# Nanobody swaps against a Shewanella algae lipoprotein

The target was a J517_1871 family lipoprotein from Shewanella algae, possibly a single domain of it.

Target sequence: MMKKVLLLLLVVFSYGCKSPLDDILDNKFSLIKPTTPEREYVGVWTGSSGPYLLTINVNSNGYGYYCSSWNERNYLGKIKYYNKSIFFQDGTSIKLSINNNSVIGTDNYSKKDIYFVHDNELIEASPYCSKHIK

Its site combined strand residues (Y82, S85, F87, S93, K95, T106, D107, K111), loop residues (D26, K28, I32, K33, N83, N108) and helical L31, mixing hydrophobic side chains with lysines.

The binder was a 120-residue nanobody, numbered sequentially rather than by an antibody scheme.

Starting design: DVQLVESGGGLVQAGGSLGLSCAASGTIDSILLAGWYRQAPGKQREMVATSFTGGDTEYADSAKGRFTISRDNAKNTVYLQMNSLKPEDTAVYYCNYFVISDDGTVEDYWGQGTQVTVSS

All structures were computed, and every binding outcome is a prediction drawn from a modelled interface, not a measurement. Each trial altered the parent, the best design up to that point.

## Trial 1: N96Q, D102H, G104W

In CDR3, N96 hydrogen-bonded to target K28, D102 grazed target N83 and K84, and the G104 backbone hydrogen-bonded to target S85. When introduced together, N96Q, D102H and G104W severely impaired predicted binding. No reliable pose emerged. Tryptophan may have crowded the close backbone approach that glycine allowed, but no swap was isolated.

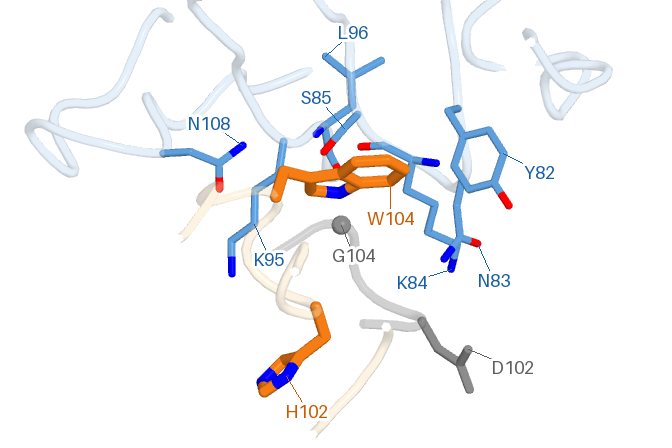
G104W and D102H overlaid on the parent's pose near target N83, K84 and S85, with old side chains gray, new ones orange and target residues blue. Only one of the repeated predictions is pictured each time, with dashes for its possible hydrogen bonds; the text goes by what most predictions agree on, which may be fewer bonds.

## Trial 2: L33Y, N96H, T105W

L33 in CDR1 rested against target K28 and L31, while N96 and T105 in CDR3 hydrogen-bonded to target K28 and K95, respectively. In this binder, L33Y, N96H and T105W sharply reduced predicted binding. The model could not place the variant confidently. Every replacement was larger, so crowding was plausible, though its source was unresolved.

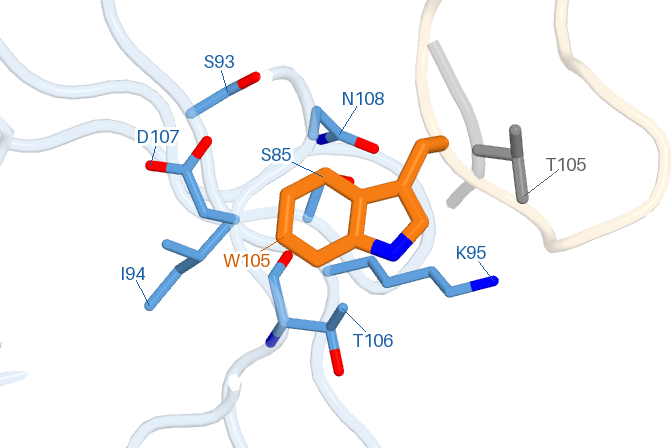
T105W overlaid on the parent's pose near target K95, T106 and N108.

## Trial 3: D103E

D103 in CDR3 formed a salt bridge with target K95. The affinity prediction for D103E fell steeply, leaving no dependable pose. Glutamate keeps the charge but adds a methylene, which suggested that side-chain length or loop geometry mattered here as well as charge.

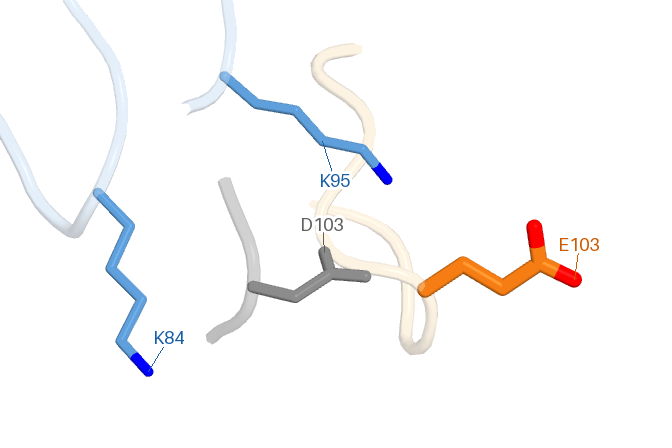
D103E overlaid on the parent's pose beside target K84 and K95.

## Trial 4: F52W

F52 in CDR2 lay against target L31 and K33. The F52W variant was predicted to bind far less strongly, and its placement was uncertain. Tryptophan is still aromatic, but its larger indole may have fitted poorly between the leucine and the lysine's aliphatic stem.

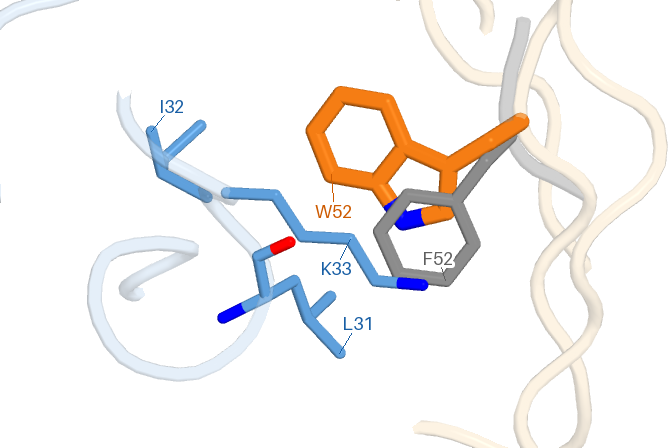
F52W overlaid on the parent's pose beside target L31, I32 and K33.

## Trial 5: T50V, E58D, T105F

T50 and E58 in CDR2 made only marginal contact with target L31, and T105 in CDR3 hydrogen-bonded to target K95. When introduced into this binder, T50V, E58D and T105F improved predicted binding, and the variant became the parent.

V50 now packed against target L31, D58 had no persistent contact, and F105 spread across target K95, T106, N108 and K111. Binder L32 also reached target F87, while binder D103 traded its salt bridge to target K95 for a backbone hydrogen bond. The hydrogen bond from binder G104 to target S85 disappeared, as did the packing of binder V106 on target N108. Added nonpolar contact probably outweighed these losses, although this trial alone could not apportion credit.

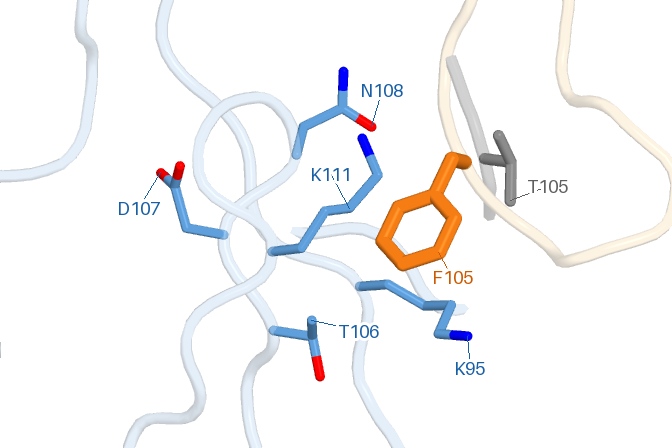
T105F among target K95, T106, N108 and K111.

## Trial 6: F105Q

The parent's F105 covered target K95, T106, N108 and K111. In this binder, F105Q greatly reduced predicted binding, and no credible pose was found. Glutamine can form hydrogen bonds, but a flexible amide was probably a poor substitute for a flat ring against the lysine stems.

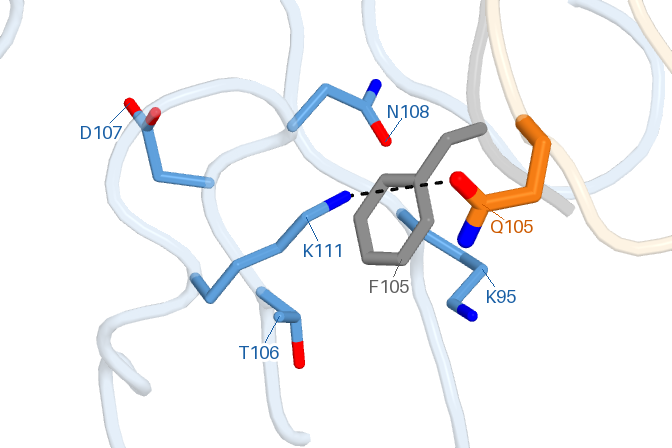
F105Q near target K95, T106, N108 and K111.

## Trial 7: F105V

The next swap, F105V, replaced the same ring on the target patch around K95 and K111. Predicted affinity dropped sharply, without a trustworthy pose. Hydrophobicity alone appeared insufficient, perhaps because the short, branched valine could not span the patch.

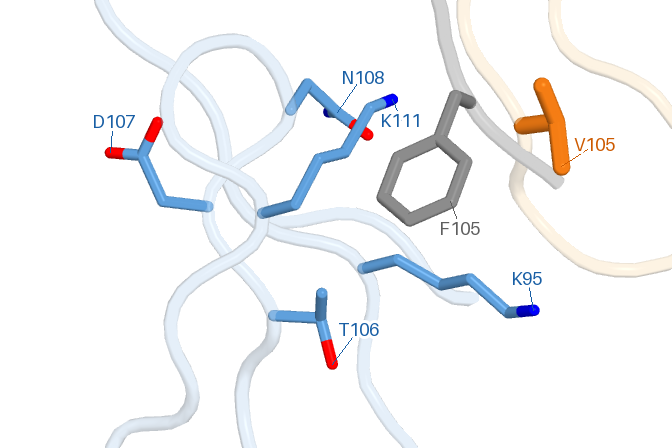
F105V near target K95, T106, N108 and K111.

## Trial 8: D103N, G104L, F105Y

Along CDR3, the D103 backbone hydrogen-bonded to target K95, G104 brushed target S85 and K95, and F105 occupied the neighbouring patch. The D103N, G104L and F105Y variant was expected to bind much less strongly. Its pose was unresolved. Lost charge, reduced backbone freedom or the added hydroxyl could each have contributed.

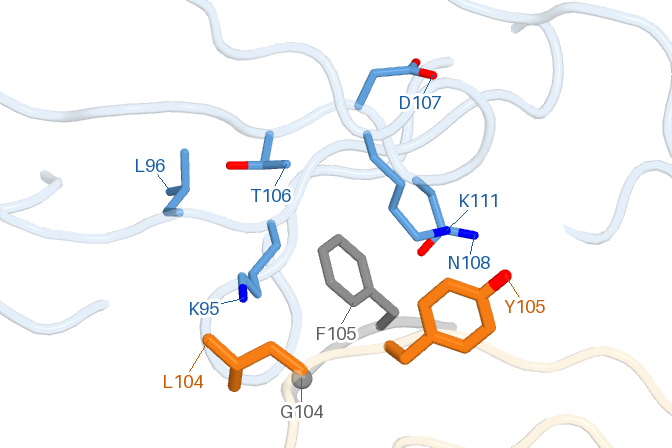
F105Y and G104L overlaid on the parent's pose near target K95, L96 and N108.

## Trial 9: F98L, F105Y, V106L

In CDR3, F98 contacted target K28 and F87, and F105 covered the target's K95 patch. Binder V106 touched target F87 and made a backbone hydrogen bond to target N108. When introduced together, F98L, F105Y and V106L strongly impaired modelled binding, yielding no reliable complex. Reshaping the side chains on target F87 may have spoiled their fit. Tyrosine at binder position 105 was again accompanied by other swaps, so its own effect remained unknown.

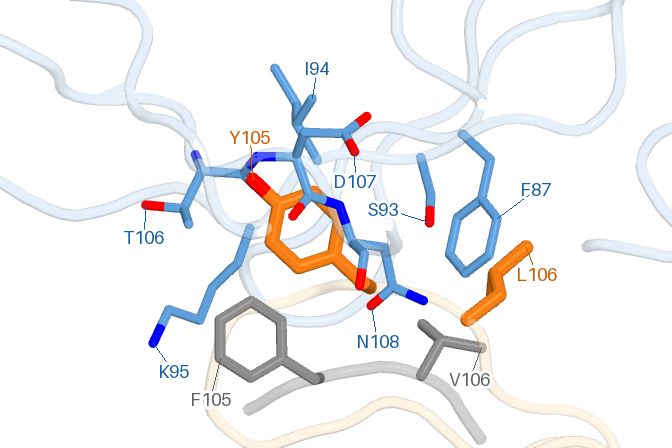
F105Y and V106L overlaid on the parent's pose near target F87, K95 and N108.

## Trial 10: F52H, G104R, D108F

F52 in CDR2 packed against target L31 and K33. In CDR3, G104 skimmed target S85 and K95, and D108 formed a salt bridge with target K28. In this binder, F52H, G104R and D108F greatly reduced predicted binding, and the variant could not be positioned with confidence. Removing an acid and adding arginine plausibly suited this lysine-rich site poorly, though the more polar ring at binder position 52 may also have mattered.

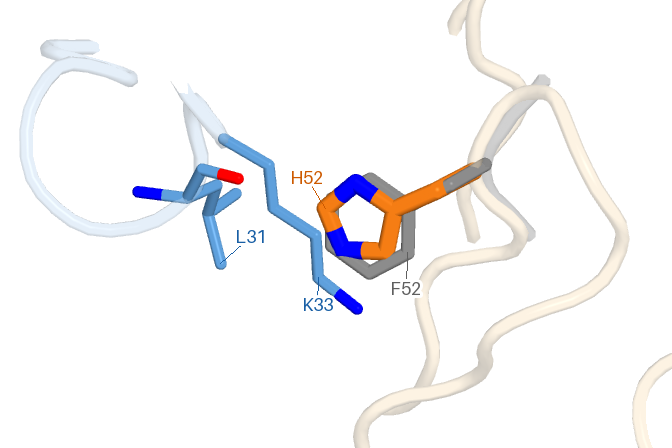
F52H overlaid on the parent's pose beside target L31 and K33.

## Trial 11: L33Y, F98K, F105T

L33 in CDR1 and F98 in CDR3 both leaned on target K28, also touching target L31 and F87, respectively. Binder F105 lay on the target's K95 patch. With L33Y, F98K and F105T, computed affinity fell far below the parent's, and no convincing pose remained. The binder lost both phenyl rings and gained a positive charge near target K28, any of which might have been costly.

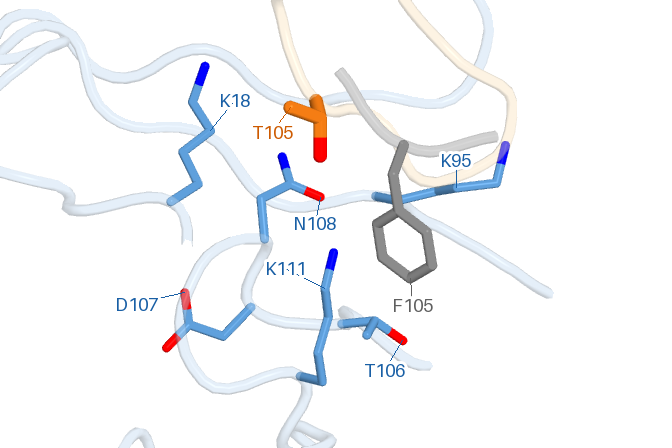
F105T near target K95, T106, N108 and K111.

## Trial 12: L32W, F52R, D56E

L32 in CDR1 contacted target Y82 and F87. In CDR2, F52 rested on target L31 and K33, and D56 formed a salt bridge with that lysine. The L32W, F52R and D56E variant was predicted to bind far more weakly and had no dependable pose. Arginine could have repelled target K33, but the bulkier tryptophan and longer acid were also candidates.

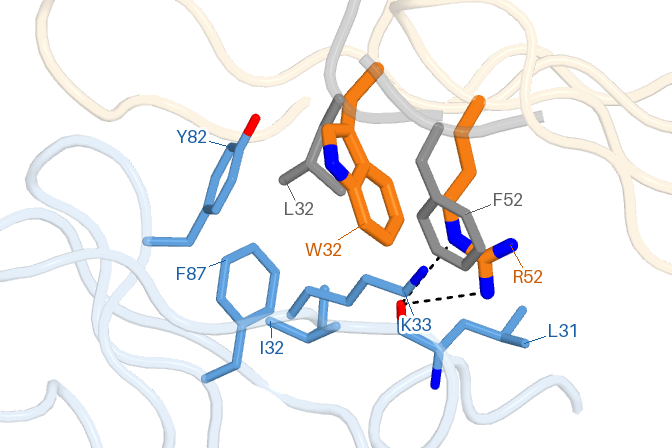
L32W and F52R near target L31, K33, Y82 and F87.

## Trial 13: D103Y

The parent's D103 in CDR3 hydrogen-bonded to target K95 through its backbone. When introduced into this binder, D103Y impaired predicted binding. Y103 kept that bond, so the contacts did not explain the decline. Together with D103E, tested in the starting design, the result suggested a preference for a short acidic side chain.

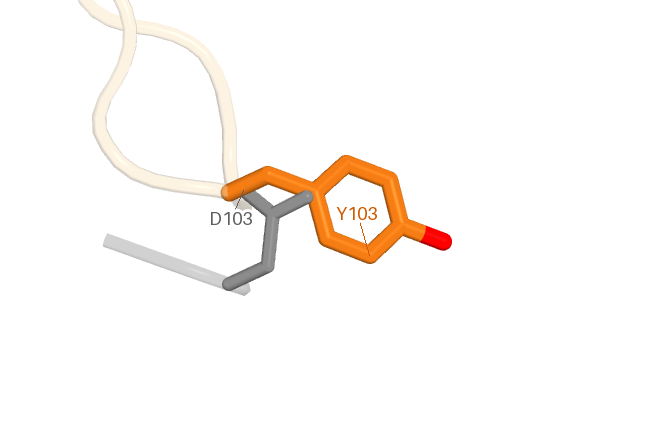
D103Y, with no target residue close enough to be drawn.

## Trial 14: L32I

L32 in CDR1 sat against target Y82 and F87. In this binder, L32I boosted predicted binding, and the variant became the parent. I32 touched the same aromatic residues, so no new partner accounted for the gain. Branching closer to the backbone may have improved the fit or steadied the loop.

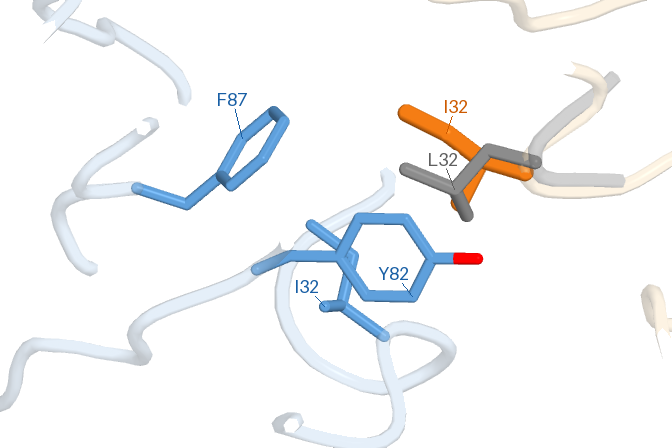
Binder L32I near target I32, Y82 and F87.

## Trial 15: F105T

F105 in CDR3 still packed against target K95, T106, N108 and K111. Predicted affinity fell steeply with F105T, which restored the starting residue, and the parent was retained.

T105 regained its hydrogen bond to target K95. Binder G104 again bonded to target S85, and binder I100 and V106 packed against target N83 and N108, respectively. These contacts apparently could not replace the ring's broad coverage. This single reversal supported F105 as an important contributor to the gain in trial 5.

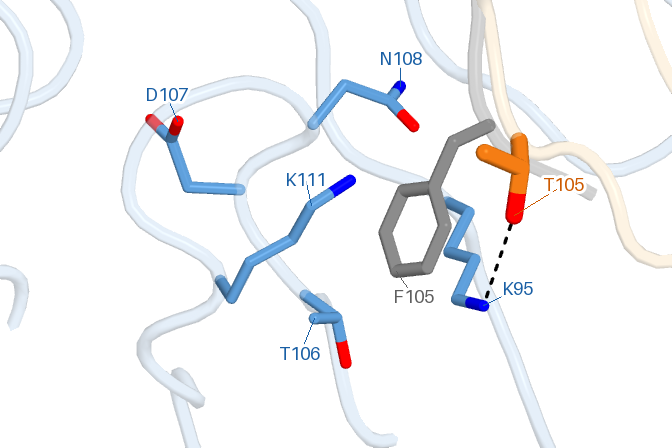
F105T beside target K95, T106, N108 and K111.

## Final design

The best design came from trial 14 and carried L32I, T50V, E58D and T105F. It was predicted to bind far better than the start, with a confidently modelled interface.

Final sequence: DVQLVESGGGLVQAGGSLGLSCAASGTIDSIILAGWYRQAPGKQREMVAVSFTGGDTDYADSAKGRFTISRDNAKNTVYLQMNSLKPEDTAVYYCNYFVISDDGFVEDYWGQGTQVTVSS

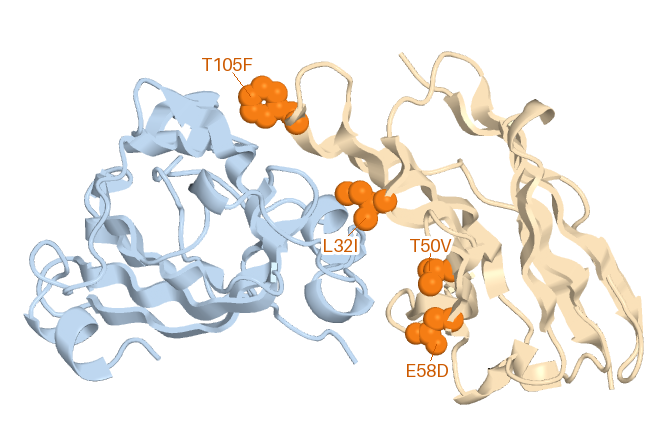
The final complex, with the target pale blue, the binder pale orange and side chains that differ from the start as orange spheres.

## What the predictions favored

The clearest preference was for phenylalanine at binder position 105, across target K95, T106, N108 and K111. Glutamine, valine and threonine each fared much worse there. At binder position 32, isoleucine was favored over leucine against target Y82 and F87. Binder L33, V50 and F52 covered target L31, while binder F98, I100 and V106 supplied further hydrophobic contact with the target's aromatic pair. The separate values of V50 and D58 were not established.

The favored design also gave target lysines polar partners: binder D56 for K33, binder N96 and D108 for K28, and the backbone of binder D103 for K95. The predictions argued against enlarging binder F52 to tryptophan or replacing binder D103 with glutamate or tyrosine. More tentatively, because the evidence came from combined swaps, they disfavored bulk at binder G104 and added positive charge near the target's lysines.